Side-chain swaps in a nanobody against a DUF4351 protein

The target is the DUF4351 domain-containing protein from Thiohalocapsa marina.

Target sequence: MTGFVARFTEQGRQQGETHLVLRQLNRRLGSVPDAYRQRIESLLVEQIETLGEDLLDFTGPADLEAWLARH

Starting nanobody: QVQLVESGGGLAKPGGSLRLSCVATGTLSSISKMGWYRQAPGKDRELVAEILFLGWIKYADSVKGRFTISRDDAKNAVYLQMSDLKSEDTAVYYCNIHTYYRSGSDFIDNTYWGQGTRVTVSS

The two are predicted to dock like this:
Amino acid sequence: MTGFVARFTEQGRQQGETHLVLRQLNRRLGSVPDAYRQRIESLLVEQIETLGEDLLDFTGPADLEAWLARH
Amino acid sequence: QVQLVESGGGLAKPGGSLRLSCVATGTLSSISKMGWYRQAPGKDRELVAEILFLGWIKYADSVKGRFTISRDDAKNAVYLQMSDLKSEDTAVYYCNIHTYYRSGSDFIDNTYWGQGTRVTVSS
């Protein structure tokens, strides 16, 4: 019971964080192409959280490209 | 050693077309961003178009709808199809390529520039 609930809650949190990051990227950079969206959806939760912090400094798509190459 | 070979420049009439090509040769790491910049006499170099590794494209507002950038990763090449040319497109056009190299935890970003190819648009 406890392990199942923890896994379910963690999946929901990760999906919510990923959707928020994608919405913020769309706002800052314009519509994120499908290939980049899929790459972001495959990130680990720690990477998604780091991207969420780092995207605050993005000024263009090239910043996301460089970020993905580093991570 | 990396070399960029640009071609396709020359003279054109207003409304005409030119196709620029840039091929990177030598020992290359993974190519990330490829693009075209231009510099008219007495002006700063400005971005014309760039294309990112997964196909995200950006154009300068002044060329949007008239120019098309593309890349061929098998040939390490980037192209600029220029249509509906205008006198204000007259400039030296430069190819620009970024590469990334990862060694363990190190991340190395290299930038390469071509020598430029002149485009002249005049009646």
């Amino acid at each position: 019971m406890t392990g199942f609930v923890a896994r379910f809650t963690e999946q929901g949190r990760q999906q919510g964080e990923t959707h928020l990051v994608l919405r913020q990227l769309n706002r800052r950079l314009g519509s994120v192409p499908d290939a980049y969206r899929q790459r972001i959806e495959s990130l680990l939760v720690e990477q998604i959280e780091t991207l969420g912090e780092d995207l605050l400094d993005f000024t263009g798509p090239a910043d996301l490209e460089a970020w993905l190459a580093r991570h | 050693q990396v070399q960029l070979v640009e071609s396709g420049g020359g003279l054109a009439k207003p409304g005409g077309s030119l196709r620029l090509s840039c091929v990177a040769t030598g020992t290359l790491s993974s190519i990330s961003k490829m693009g075209w910049y231009r510099q008219a006499p007495g002006k700063d170099r400005e971005l014309v178009a760039e294309i990112l590794f997964l196909g995200w494209i950006k154009y300068a507002d002044s060329v949007k709808g008239r120019f098309t950038i593309s890349r061929d990763d098998a040939k390490n090449a980037v192209y600029l199809q220029m249509s509906d040319l205008k006198s204000e497109d007259t400039a030296v056009y430069y190819c620009n390529i970024h590469t990334y190299y990862r060694s363990g935890s190190d991340f190395i970003d290299n930038t390469y520039w071509g020598q430029g190819t002149r485009v002249t648009v005049s009646s």

All structures and binding effects described here are inferred by computation, and none has been measured.

The first trial swaps glutamate 50 to valine in the nanobody's CDR2 (numbering runs sequentially along each chain). Predicted affinity decreases. Glu50 has no consistent contact with the target, yet with valine the nanobody cannot be placed reliably. No lost contact explains this, and the starting design remains the parent.

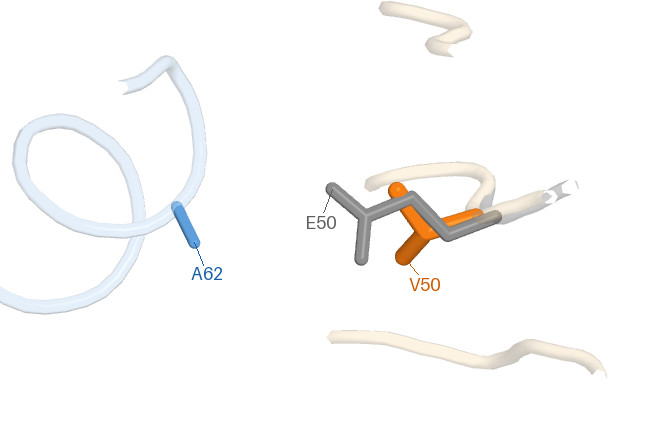
Glutamate 50 to valine near target Ala62, with the old side chain in gray, the new one in orange and target residues in blue. Here and below, any dashes link polar atoms that lie close in one sampled model; the description keeps to bonds found in a majority of the models.

Trial 2 swaps lysine 33 to threonine in CDR1. The variant is a far better predicted binder and becomes the parent. Lys33 only grazes target Ala62, and Thr33 only grazes target Glu65. The gains appear in CDR2, where Leu52 now rests against target Tyr36, the Phe53 backbone hydrogen-bonds to that tyrosine, and Lys58 meets target Pro61. Removing a long, charged side chain may let the neighboring loop settle onto the target.

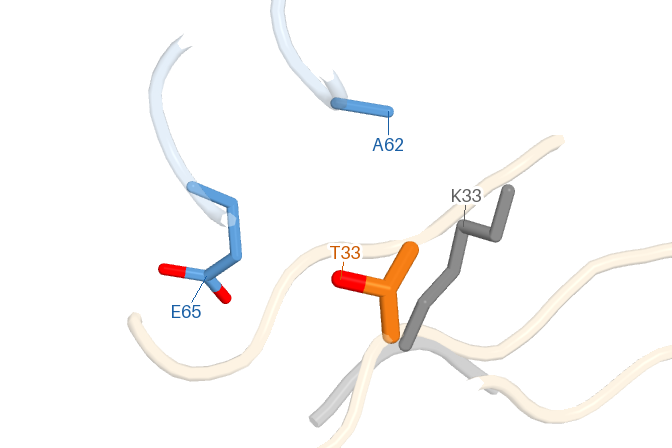
Lysine 33 to threonine, with target Ala62 and Glu65.

Trial 3 changes leucine 54 to aspartate in CDR2, and the calculation strongly disfavors it. Leu54 lies against target Ala35 and Tyr36 and makes a backbone hydrogen bond to the latter. With aspartate, no dependable binding arrangement emerges, probably because a carboxylate is costly to strip of water against these largely nonpolar side chains.

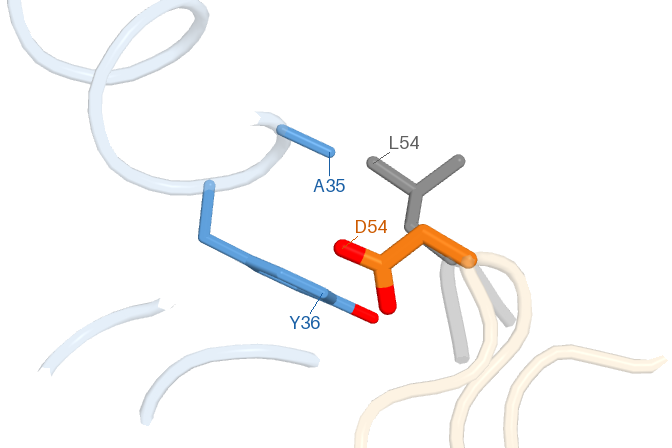
Leucine 54 to aspartate, overlaid on the parent's pose beside target Ala35 and Tyr36.

In trial 4, glutamate 50 to proline leaves predicted affinity about the same, and the swap is not kept. In this parent Glu50 brushes target Pro61 and Ala62, while proline finds no lasting partner. Binder Lys58 gains a hydrogen bond to the backbone of target Leu29 as binder Leu52 loses target Ala62, changes that may cancel. The glutamate seems dispensable here, although the earlier valine, tried in a different parent, cautions against assuming that any replacement will do.

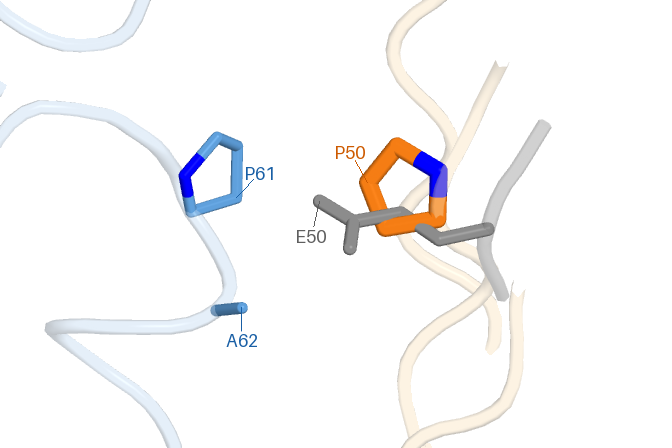
Glutamate 50 to proline, with target Pro61 and Ala62.

Trial 5 swaps arginine 102 to glutamine in CDR3, giving a much poorer predicted binder. Arg102 hydrogen-bonds to the backbone of target Arg70, whereas glutamine only skims Ala69 and Arg70. Binder Leu52 and Lys58 also lose their packing against target Ala62 and Pro61, respectively. Glutamine can donate a hydrogen bond, but may lack the reach to secure this end of the target helix.

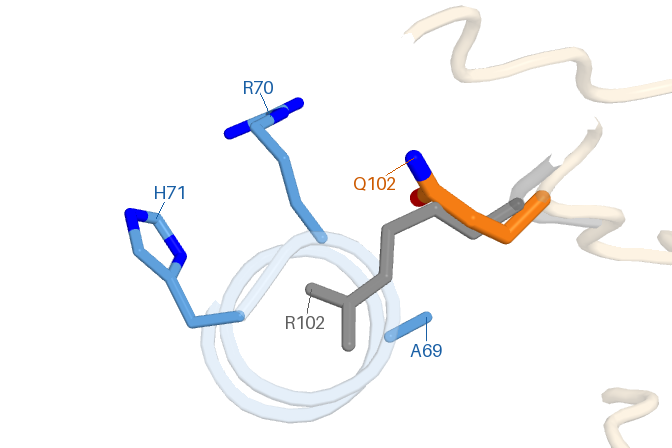
Arginine 102 to glutamine, with target Ala69, Arg70 and His71.

Trial 6 takes leucine 52 to aspartate in CDR2. Predicted affinity decreases sharply. Leu52 nestles among target Tyr36, Pro61, Ala62 and Glu65, and the variant has no trustworthy placement. Aspartate would bring a negative charge into a mostly nonpolar patch, beside an already negative glutamate.

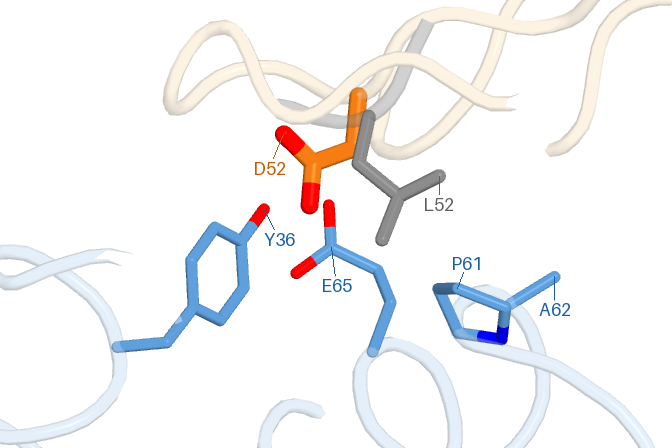
Leucine 52 to aspartate, overlaid on the parent's pose among target Tyr36, Pro61, Ala62 and Glu65.

Trial 7 swaps leucine 52 to glycine, which is strongly disfavored by the calculation. Again the complex is poorly defined. Glycine adds no charge, so repulsion alone cannot account for both results. The likelier common cause is loss of the hydrophobic bulk that bridges target Tyr36 and the helix beginning at Pro61.

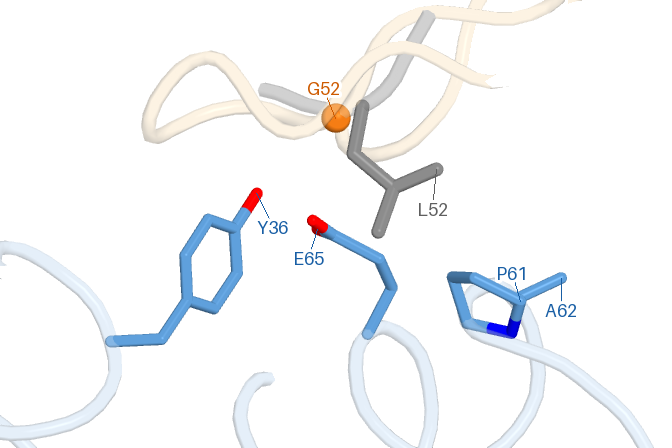
Leucine 52 to glycine, with target Tyr36, Pro61, Ala62 and Glu65.

Trial 8, phenylalanine 107 to tyrosine in CDR3, yields a poorer predicted binder. Both rings lie against target Ala69 and Arg70, so the contacts do not explain the difference. The added hydroxyl may give up some hydration without finding a partner.

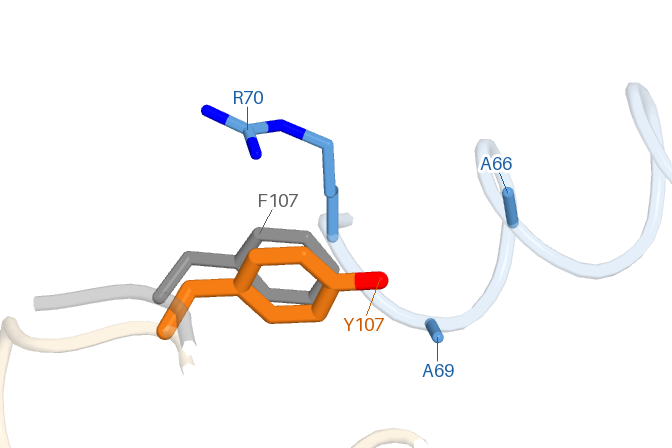
Phenylalanine 107 to tyrosine, with target Ala66, Ala69 and Arg70.

Trial 9 swaps phenylalanine 53 to proline in CDR2. Predicted affinity increases, and Pro53 joins Thr33 in the parent. Phe53 makes backbone hydrogen bonds to target Tyr36 and Glu65; proline, which has no amide hydrogen, instead presses against Glu65. Three hydrogen bonds appear elsewhere: binder Ser32 to target Glu65, binder Glu50 to the backbone of target Ala62, and binder Lys58 to the backbone of target Thr59. Binder Leu52 loses its contact with Ala62. Proline may stiffen the loop in a shape that serves the surrounding residues.

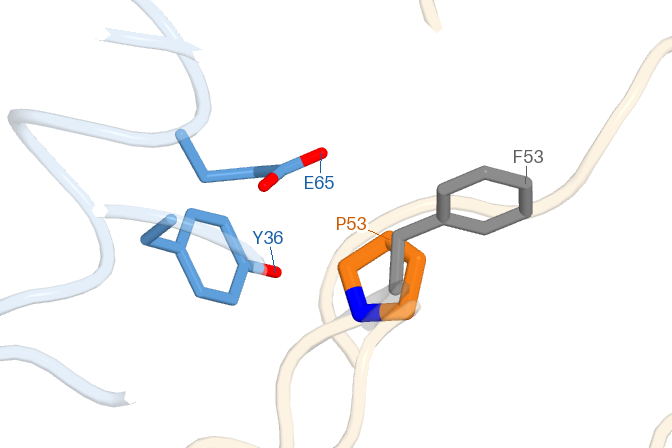
Phenylalanine 53 to proline, with target Tyr36 and Glu65.

Trial 10 changes tryptophan 56 to isoleucine in CDR2, and the result is a far poorer predicted binder. The indole spreads across target Leu29, Val32, Pro33, Tyr36, Pro61 and Leu64. With isoleucine, the calculation settles on no convincing complex. Hydrophobic character alone appears insufficient, as a small branched side chain cannot cover so broad a patch.

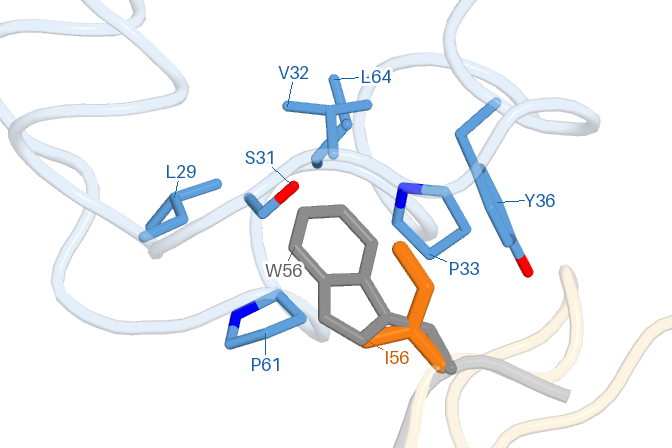
Tryptophan 56 to isoleucine, overlaid on the parent's pose near target Leu29, Val32, Pro33, Tyr36, Pro61 and Leu64.

With trial 11, tyrosine 100 to threonine in CDR3, predicted affinity decreases steeply. Tyr100 lies along the target helix over Glu65, Ala66 and Ala69, while threonine scarcely reaches Ala69. Binder Glu50 and Lys58 lose their hydrogen bonds, and Lys58 also leaves target Pro61. A new salt bridge from binder Asp109 to target Arg70 does not compensate. The small alanines probably offer a flat surface that suits a ring.

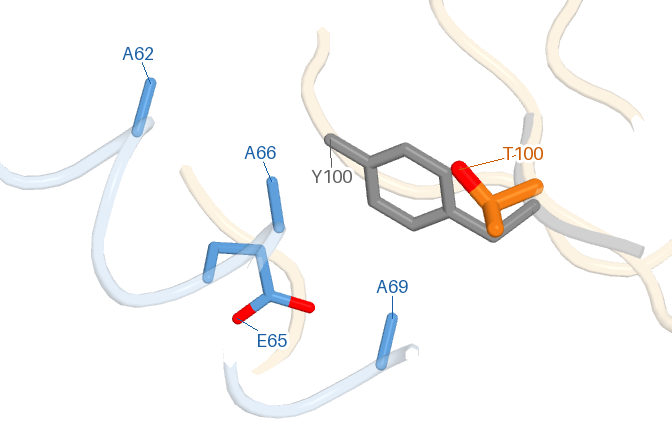
Tyrosine 100 to threonine, with target Ala62, Glu65, Ala66 and Ala69.

Trial 12 swaps threonine 33 to serine and is disfavored by the calculation. Thr33 lightly touches target Ala62 and Glu65; serine holds no contact. Binder Leu52 regains target Ala62, but binder Glu50 and Lys58 lose their hydrogen bonds, and Lys58 comes away from target Pro61. Since threonine outperforms both lysine and serine, its compact, branched shape may be what supports CDR2.

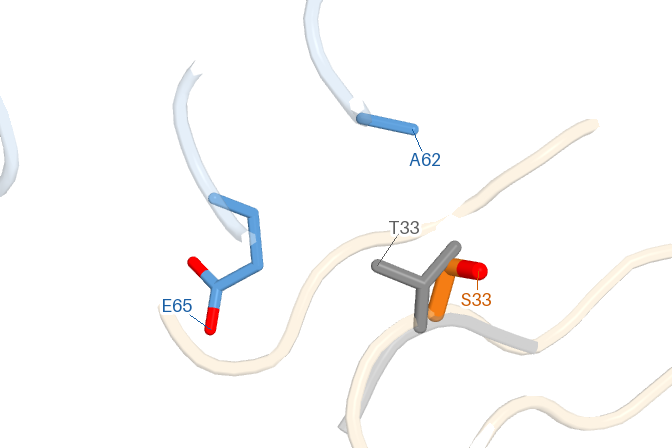
Threonine 33 to serine, with target Ala62 and Glu65.

Trial 13 takes leucine 54 to glycine, producing a poorer predicted binder. The packing against target Ala35 and Tyr36 disappears, along with the backbone hydrogen bond to Tyr36. The penalty is milder than that of aspartate in an earlier parent, which suggests that uncovering this patch costs less than putting a charge on it.

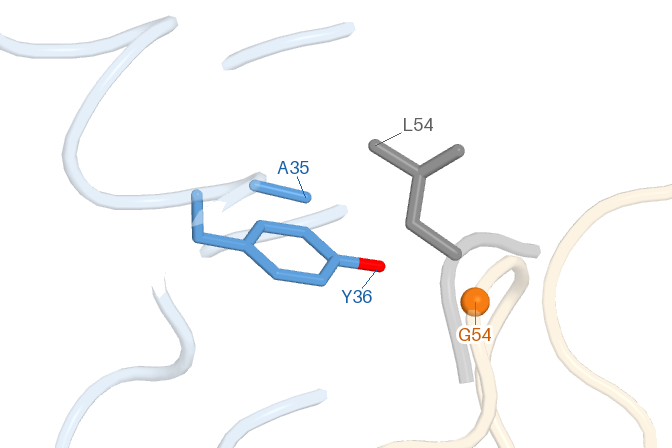
Leucine 54 to glycine, with target Ala35 and Tyr36.

Trial 14 swaps lysine 58 to tyrosine in CDR2. The calculation disfavors it heavily. Lys58 leans on target Pro61 and hydrogen-bonds to the backbone of target Thr59. Tyrosine keeps neither contact, and the bond from binder Glu50 to target Ala62 also goes. A rigid ring presumably cannot follow the path of the flexible, amine-tipped chain.

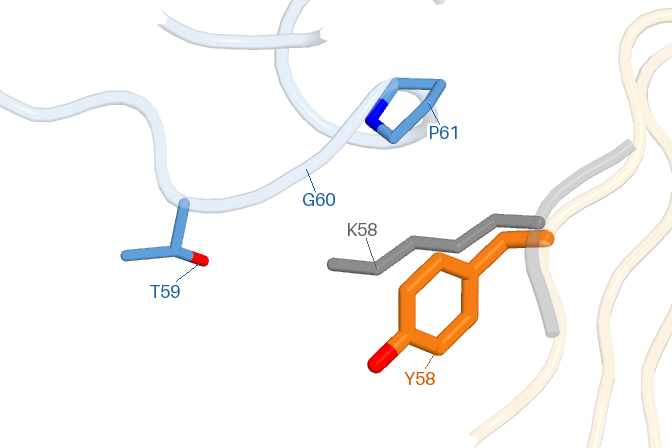
Lysine 58 to tyrosine, with target Thr59, Gly60 and Pro61.

Trial 15 changes arginine 102 to tyrosine. The variant is a better predicted binder and becomes the parent. Arg102 at this stage hydrogen-bonds to the backbones of target Ala69 and Arg70. Tyrosine keeps the bond to Arg70 and also packs against that residue, although binder Lys58 loses its bond to target Thr59. Taken with the glutamine result, this suggests that removing the positive charge is not enough, and that reach and packing surface matter.

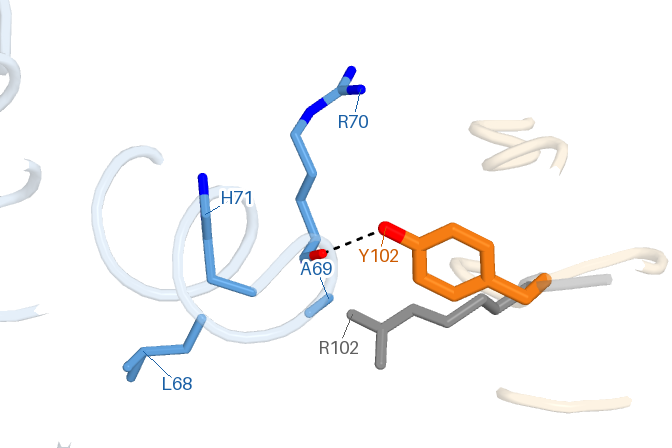
Arginine 102 to tyrosine, with target Leu68, Ala69, Arg70 and His71.

Trial 16 swaps glycine 55 to arginine in CDR2, and predicted affinity decreases greatly. Gly55 just brushes target Tyr36, while arginine makes no stable contact. Binder Leu52 and Trp56 actually gain packing against target Ala62 and Leu64, respectively, so the contacts leave the drop unexplained. The turn may need a backbone shape that glycine adopts more easily.

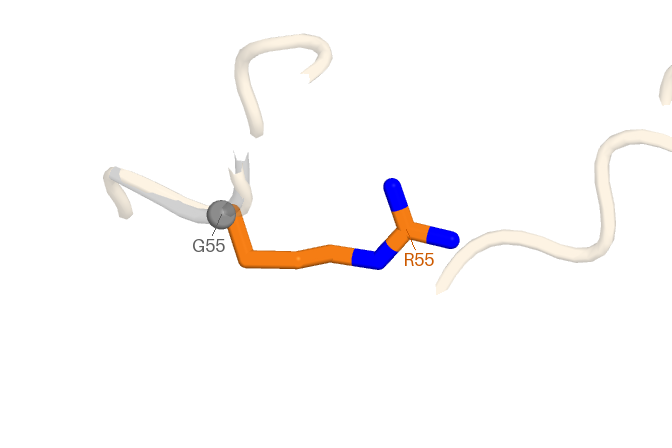
Glycine 55 to arginine, with no target residue near enough to be drawn.

The best design is the one from trial 15, a far better predicted binder than the start, with a confidently modelled interface. It carries lysine 33 to threonine, phenylalanine 53 to proline and arginine 102 to tyrosine.

Final nanobody: QVQLVESGGGLAKPGGSLRLSCVATGTLSSISTMGWYRQAPGKDRELVAEILPLGWIKYADSVKGRFTISRDDAKNAVYLQMSDLKSEDTAVYYCNIHTYYYSGSDFIDNTYWGQGTRVTVSS

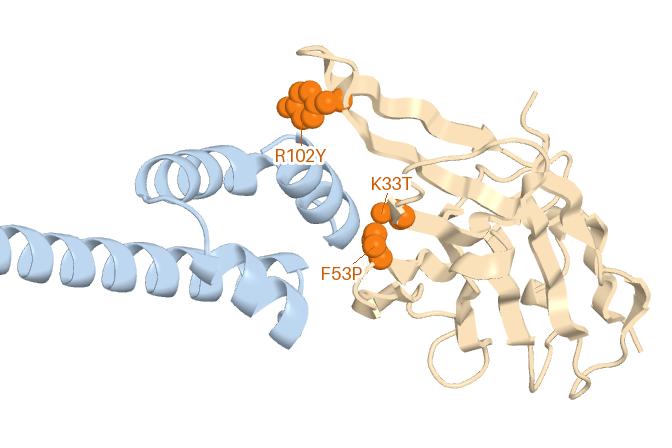
The final complex, with the target in pale blue, the nanobody in pale orange and the side chains that differ from the start as orange spheres.

The predictions favor a binder that covers the target's nonpolar surface around Tyr36 and Pro61 with hydrophobic CDR2 side chains: a broad tryptophan at 56 and leucines at 52 and 54, flanked by a flexible lysine at 58. Binder Thr33, Pro53 and Gly55 are preferred as well, probably because they shape or support that loop, and binder Ser32 adds a hydrogen bond to target Glu65. Along the target helix from Ala66 to Arg70, they favor CDR3 aromatics: Tyr100 and Phe107 for packing, and Tyr102 for both packing and a hydrogen bond to the target backbone.

In the binder, the calculations argue against aspartate or glycine at 52 and 54, smaller side chains at 56, 100 and 102, lysine or serine at 33, arginine at 55, and tyrosine at 58 or 107. Position 50 is less clear, with proline tolerated in one parent and valine disfavored in another.